The binder covered a mostly helical surface of a KEOPS complex subunit from Methanobrevibacter. One stretch of this surface mixed acidic side chains with leucines, while another carried valines and isoleucines. The binder was a nanobody of 117 residues.

Target sequence: MKIKGKIYLDYKNAESAKLVHDSLEIDNENYLQSELKENKIIYEINNEKLGTFLSTVDDLIASEIVVEKIIEHTDKEKVLYK

Starting nanobody: QVQLQESGGGLVQPGGSLRLSCAASGSVSSINLMGWYRQAPGKQRELVAAISSYGSTDYADSVKGRFTISRDNAKNTVYLQMNSLKPEDTAVYYCTAFSRRYITQYWGQGTQVTVSS

All structures and outcomes here were model predictions, and experiments might show different effects. Residues are numbered sequentially along each chain, rather than by an antibody scheme. Each step mutated the incumbent, the best design so far, and was compared with it.

## Step 1: Position 52

Mutating serine 52 to threonine in CDR2 was predicted to leave the binder level with the incumbent. Serine had rested against the target's Asp22, and threonine, one methyl group larger, also reached Leu19. However, the binder's Leu33 lost Leu19 and its Ser56 lost Lys18, so gains and losses may have cancelled. The starting design stayed.

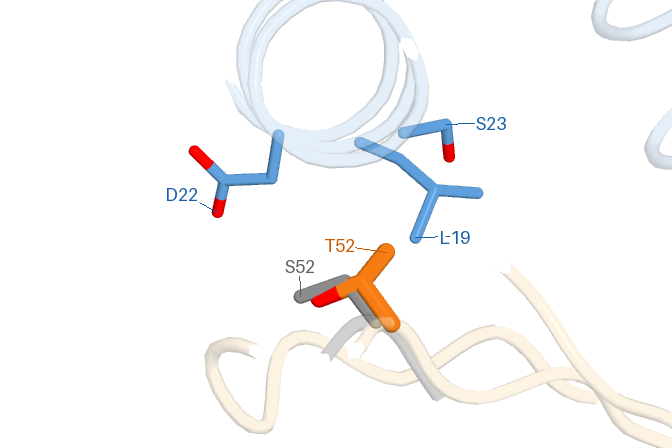
Serine 52 to threonine near the target's Leu19, Asp22 and Ser23, with the old side chain gray, the new one orange and target residues blue. Only one of the repeated predictions is pictured each time, with dashes for its possible hydrogen bonds; the text follows the consensus of the predictions, so the two can differ.

## Step 2: Position 58

With aspartate 58 changed to isoleucine in CDR2, predicted binding improved. Aspartate had only grazed the target's Glu15, Ser16, Leu19 and Ile71, whereas isoleucine settled against Ser16 and Leu19. A hydrocarbon probably suited this partly greasy patch better than a negative charge near Glu15. Among other shifts, the binder's Asn32 gained hydrogen bonds to the target's Asp27 and Ser23 backbone. This design became the incumbent.

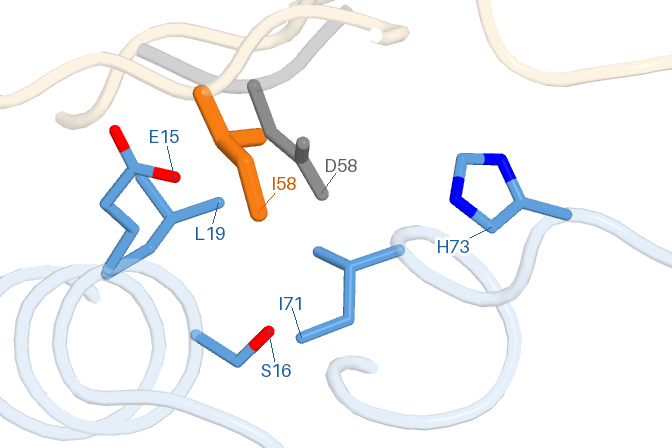
Aspartate 58 to isoleucine, with the target's Glu15, Ser16, Leu19 and Ile71.

## Step 3: Position 98

The substitution of phenylalanine 98 to tyrosine in CDR3 reduced predicted affinity. Phenylalanine had lain across the target's Ser63, Val66, Val67 and Ile70. Tyrosine kept the hydrophobic partners but lost Ser63, and the binder's Ile103 came away from Ala62. The added hydroxyl may have been awkward to accommodate on this largely nonpolar surface.

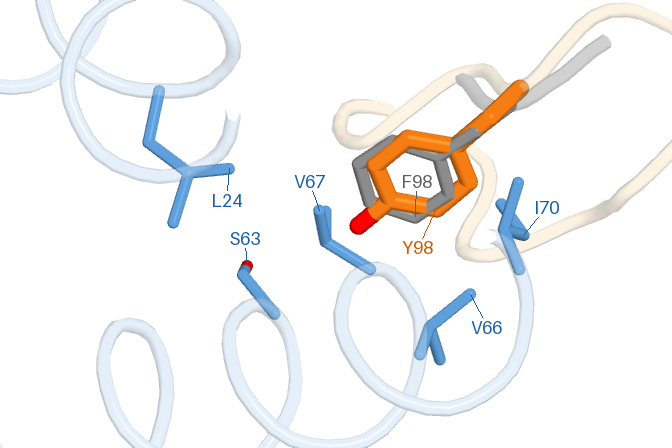
Phenylalanine 98 to tyrosine, with the target's Ser63, Val66, Val67 and Ile70.

## Step 4: Position 98

For the variant with phenylalanine 98 changed to methionine, computed affinity fell far below the incumbent's. Methionine also held the target's Val66, Val67 and Ile70 while losing Ser63. That alone hardly explained so large a drop, though a flexible chain may have covered the patch less well than a rigid, flat ring.

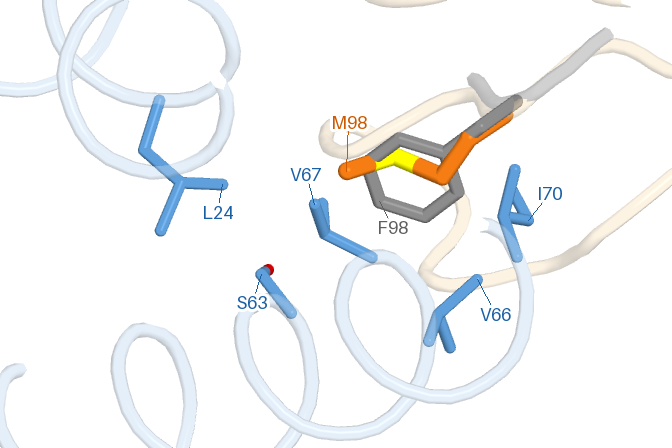
Phenylalanine 98 to methionine, with the target's Ser63, Val66, Val67 and Ile70.

## Step 5: Position 105

Mutating glutamine 105 to tyrosine in CDR3 was predicted to put the binder far behind the incumbent. Glutamine had leaned on the target's Ile70, and tyrosine touched both Ile70 and Val66. The contacts did not explain the loss, a reminder that touching more residues need not make a better interface.

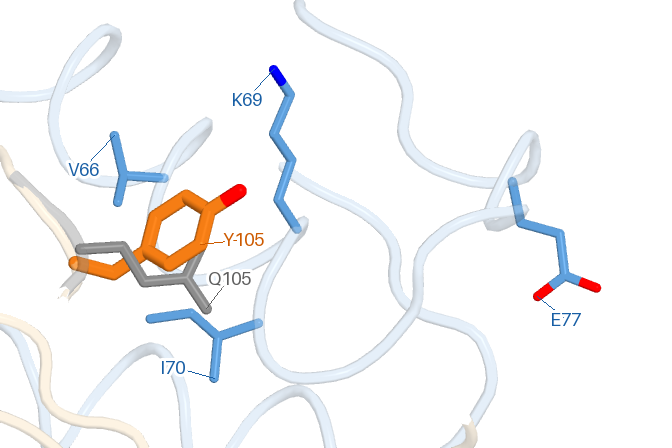
Glutamine 105 to tyrosine, with the target's Val66, Lys69 and Ile70.

## Step 6: Position 103

Once isoleucine 103 was changed to proline in CDR3, modelled binding weakened. Isoleucine had met the target's Ala62, but proline made no lasting contact, and the binder's Arg100 lost its packing with Leu24. Proline restricts the backbone, so it may have disturbed the loop as well as shortening its reach.

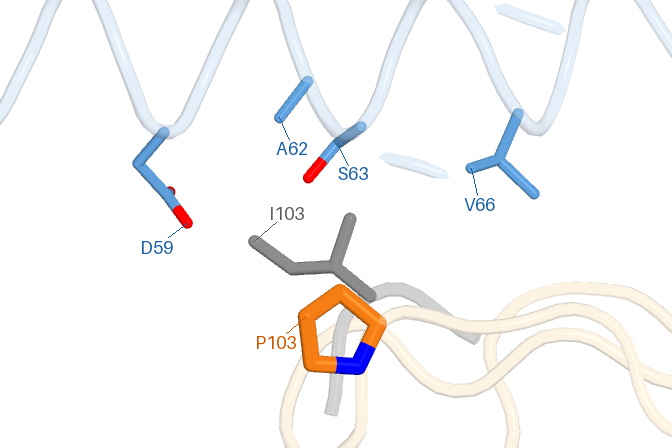
Isoleucine 103 to proline, with the target's Asp59, Ala62, Ser63 and Val66.

## Step 7: Positions 33 and 58

The paired substitutions of leucine 33 to phenylalanine in CDR1 and isoleucine 58 to lysine greatly reduced predicted affinity. Leu33 had bridged the target's Leu19 and Ile70, while Ile58 had lain against Ser16 and Leu19. The variant could not be placed reliably on the target. Extra bulk or a new charge near Leu19 might have been responsible, but the two could not be separated.

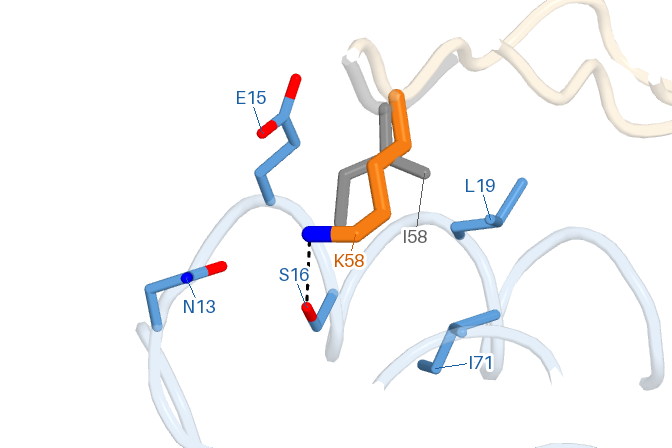
Isoleucine 58 to lysine, with the target's Glu15, Ser16, Leu19 and Ile71.

## Step 8: Position 52

The variant with serine 52 changed to histidine had much lower computed affinity than the incumbent. Serine had sat against the target's Asp22, and histidine left the binding arrangement uncertain. Since threonine had been tolerated earlier, the position probably had room for a methyl group but not a ring.

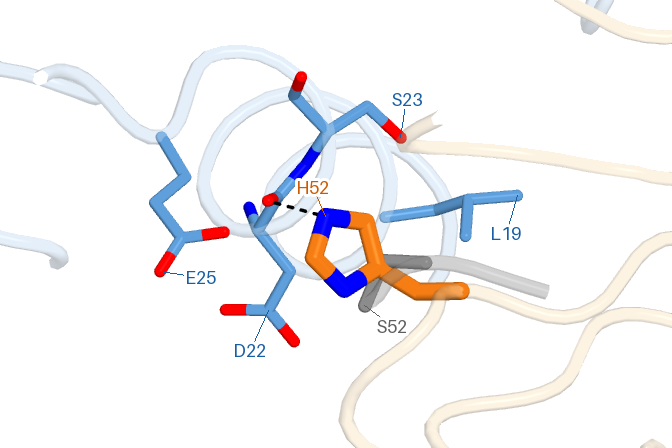
Serine 52 to histidine, with the target's Leu19, Asp22, Ser23 and Glu25.

## Step 9: Positions 52 and 103

Mutating serine 52 to arginine and isoleucine 103 to histidine was predicted to leave the binder well behind the incumbent. The original residues had touched the target's Asp22 and Ala62, respectively, and no dependable complex emerged without them. Arginine might seem a natural partner for aspartate, but crowding at position 52 was plausible, as in step 8. The mutation at 103 could also have contributed.

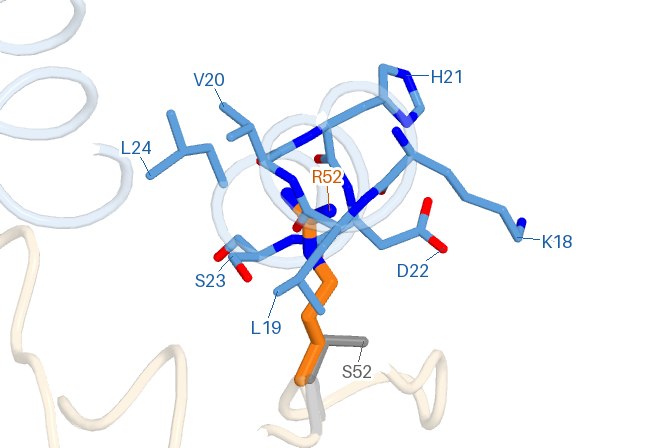
Serine 52 to arginine, laid onto the earlier design's pose, with the target's Lys18, Leu19, Asp22 and Ser23.

## Step 10: Positions 56 and 103

With serine 56 changed to arginine in CDR2 and isoleucine 103 to glutamine, predicted binding weakened sharply. Ser56 had nestled against the target's Lys18 and Asp22, hydrogen bonding to the latter, and Ile103 had touched Ala62. The variant's placement was unresolved. Arginine could have broken that short-range bond and brought like charge near Lys18, though glutamine's share was unknown.

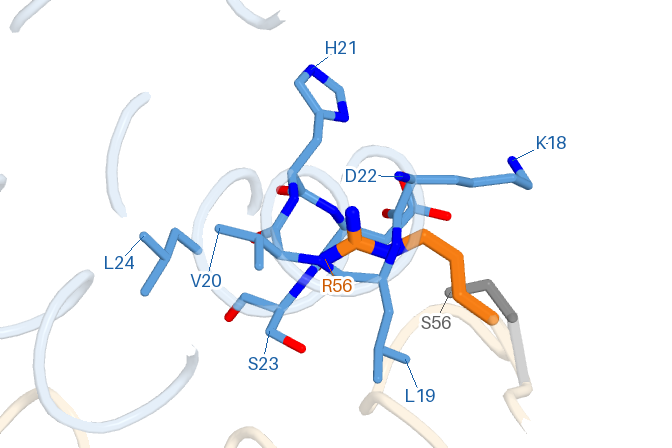
Serine 56 to arginine, laid onto the earlier design's pose, with the target's Lys18, Leu19 and Asp22.

## Step 11: Position 50

The substitution of alanine 50 to valine in CDR2 enhanced predicted affinity. Alanine had scarcely reached the target's Leu19, while valine made proper contact with it. The two extra carbons probably filled a gap beside this hydrophobic residue. Although the binder's Ile58 lost touch with Ser16, the design became the incumbent, carrying Val50 and Ile58.

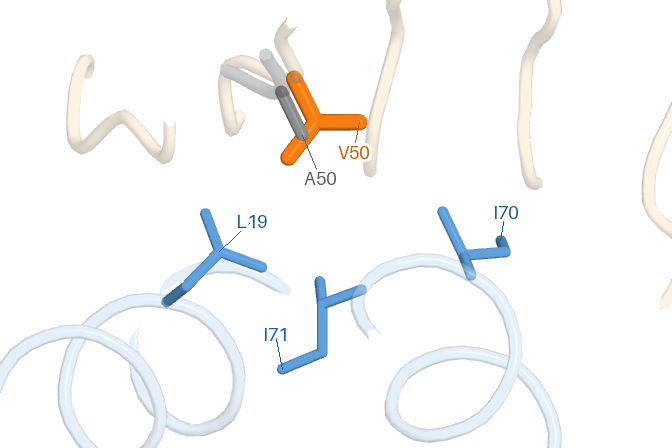
Alanine 50 to valine, with the target's Leu19, Ile70 and Ile71.

## Step 12: Positions 32 and 56

For the variant with asparagine 32 changed to tyrosine in CDR1 and serine 56 to tyrosine, computed affinity dropped far below the incumbent's. Asn32 had hydrogen bonded to the target's Asp27 and Ser23 backbone, and Ser56 to Asp22. No trustworthy arrangement was found for the variant. Large rings probably could not reproduce these close polar contacts, but neither mutation was tried alone.

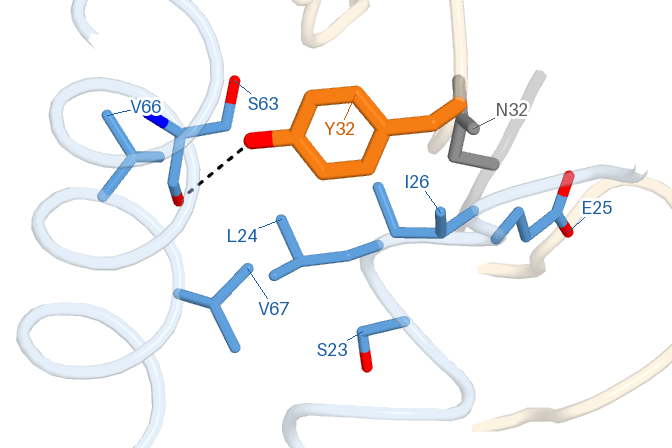
Asparagine 32 to tyrosine, with the target's Ser23, Leu24, Glu25 and Ile26.

## Step 13: Position 98

Mutating phenylalanine 98 to valine was predicted to put the binder far behind the incumbent. The ring had spanned the target's Ser63, Val66, Val67 and Ile70, and with valine the binder had no reliable position. Valine was presumably too short to cover this patch, so hydrophobicity alone seemed insufficient.

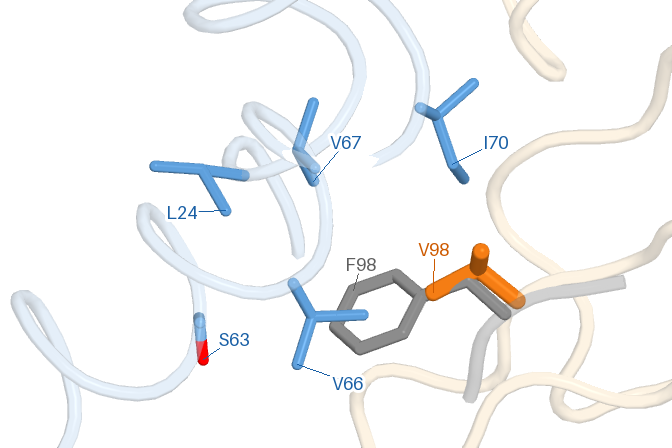
Phenylalanine 98 to valine, with the target's Ser63, Val66, Val67 and Ile70.

## Step 14: Positions 33 and 98

When leucine 33 was changed to asparagine and phenylalanine 98 to lysine, modelled binding became much weaker. Both original residues had touched the target's Ile70, with Leu33 also reaching Leu19 and Phe98 covering Val66 and Val67. The variant yielded no convincing complex. Burying an amide and a charge against these nonpolar residues would probably have been costly, although their separate effects were unknown.

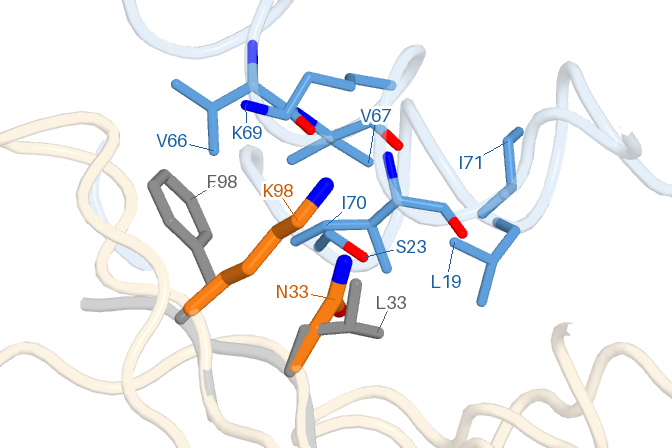
Phenylalanine 98 to lysine and leucine 33 to asparagine, laid onto the earlier design's pose, with the target's Leu19, Val66, Val67 and Ile70.

## Step 15: Position 58

The substitution of isoleucine 58 to glutamate lowered predicted affinity. In this incumbent, isoleucine had lain against the target's Glu15, Leu19 and Ile71. Glutamate traded those contacts for a hydrogen bond to Ser16, and among other shifts the binder's Asn32 lost its bond to Asp27. As with the original aspartate, an acid seemed less suited to this patch than a hydrocarbon.

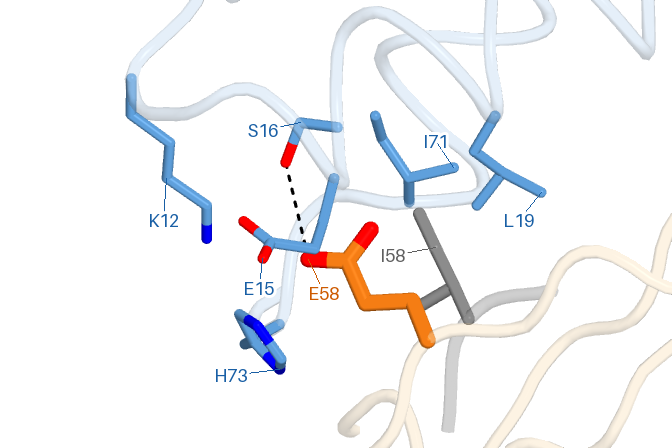
Isoleucine 58 to glutamate, with the target's Glu15, Ser16, Leu19 and Ile71.

## Step 16: Position 98

The variant with phenylalanine 98 changed to tyrosine, now alongside Val50, had lower computed affinity than the incumbent. As in step 3, position 98 lost the target's Ser63, and the binder's Ile103 lost Ala62. New contacts elsewhere, including a salt bridge from the binder's Lys64 to the target's Glu15, evidently did not compensate.

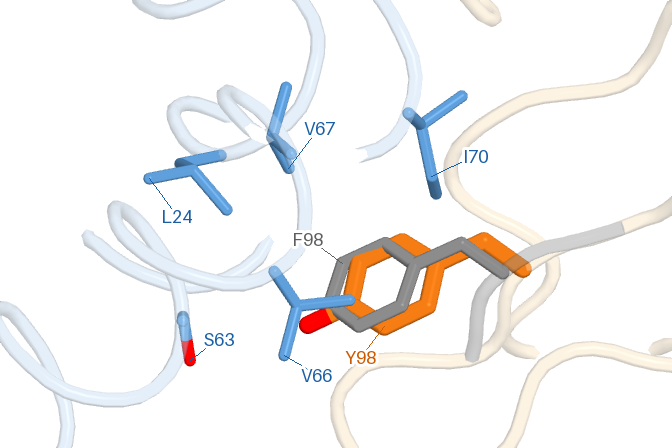
Phenylalanine 98 to tyrosine, with the target's Leu24, Ser63, Val66, Val67 and Ile70.

## Step 17: Positions 53 and 54

Mutating serine 53 to valine and tyrosine 54 to leucine in CDR2 was predicted to put the binder ahead of the incumbent. Serine had brushed the target's Ile26, and valine only skimmed Asp22, Ser23 and Ile26. Leucine rested on Asp22, as tyrosine had. These similar contacts did not explain the gain, and neither mutation could be credited alone. Both were carried into the new incumbent.

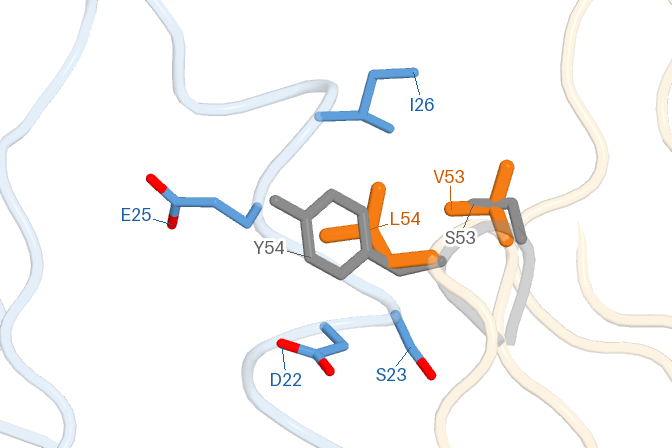
Tyrosine 54 to leucine and serine 53 to valine, with the target's Asp22, Ser23, Glu25 and Ile26.

## Step 18: Positions 57 and 100

With threonine 57 changed to isoleucine in CDR2 and arginine 100 to histidine in CDR3, predicted binding weakened. Either residue at 57 only grazed the target's Glu15 and Leu19. Histidine retained arginine's packing with the target's Leu24, Asp27 and Ser63 and its hydrogen bonds to Asn28 and Ser63. It lost the salt bridge with Asp59 and the bond to the Leu24 backbone. A shorter, mostly neutral side chain at 100 was thus a plausible cause, though it was not isolated.

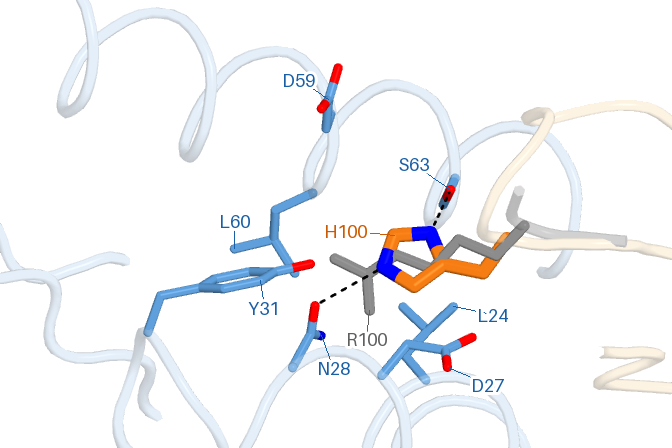
Arginine 100 to histidine, with the target's Leu24, Asp27, Asn28, Asp59 and Ser63.

## Step 19: Positions 58 and 100

The paired substitutions of isoleucine 58 to glycine and arginine 100 to phenylalanine greatly reduced predicted affinity. The variant could not be positioned with any certainty. Glycine had no side chain to meet the target's Glu15, Leu19 and Ile71, and phenylalanine could supply neither arginine's hydrogen bonds nor its salt bridge with Asp59. Either loss might have mattered.

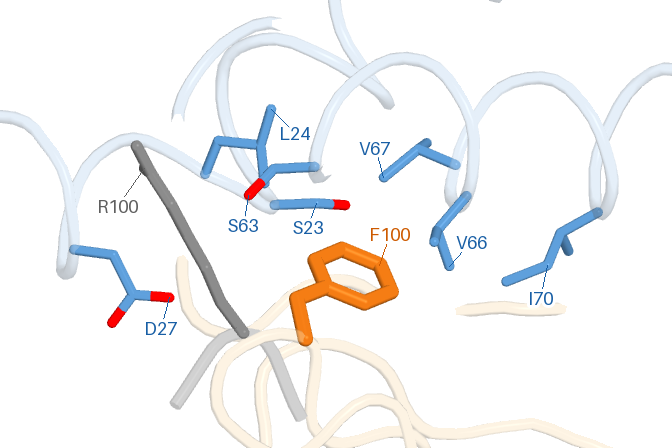
Arginine 100 to phenylalanine, with the target's Leu24, Asp27 and Ser63.

## The resulting design

The best design was the one from step 17, which carried alanine 50 to valine, serine 53 to valine, tyrosine 54 to leucine and aspartate 58 to isoleucine, all in CDR2. It was predicted to be far better than the start, and its interface was modelled with confidence.

Final nanobody: QVQLQESGGGLVQPGGSLRLSCAASGSVSSINLMGWYRQAPGKQRELVAVISVLGSTIYADSVKGRFTISRDNAKNTVYLQMNSLKPEDTAVYYCTAFSRRYITQYWGQGTQVTVSS

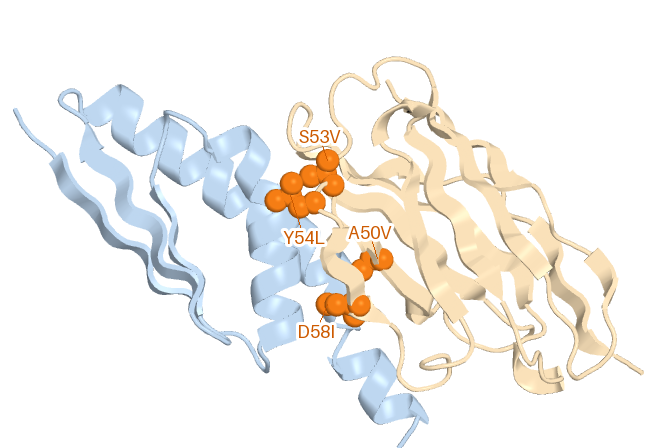
The whole final complex, with the target pale blue, the binder pale orange and side chains that differ from the start as orange spheres.

## What this target wanted

The predictions favored hydrophobic side chains of well-matched size over the target's nonpolar patches. The binder's Leu33, Val50 and Ile58 gathered around the target's Leu19, while Phe98 covered Val66, Val67 and Ile70 and outperformed every replacement tried. Framework residues Tyr37 and Leu47, never mutated, added contacts with the target's Ile70 and Ile71.

Near the target's acids, the favored design kept small serines at 52 and 56 beside Asp22, Asn32 bonded to Asp27, and the long, charged Arg100 paired with Asp59. Support for positions 32, 33, 56 and 100 came from contacts and paired mutations, so it was less direct. Val53 and Leu54 were favored as a pair.

The predictions argued against acids at binder position 58, bulk at 52, proline in place of Ile103, tyrosine in place of Gln105, and any of the tested departures from phenylalanine at 98.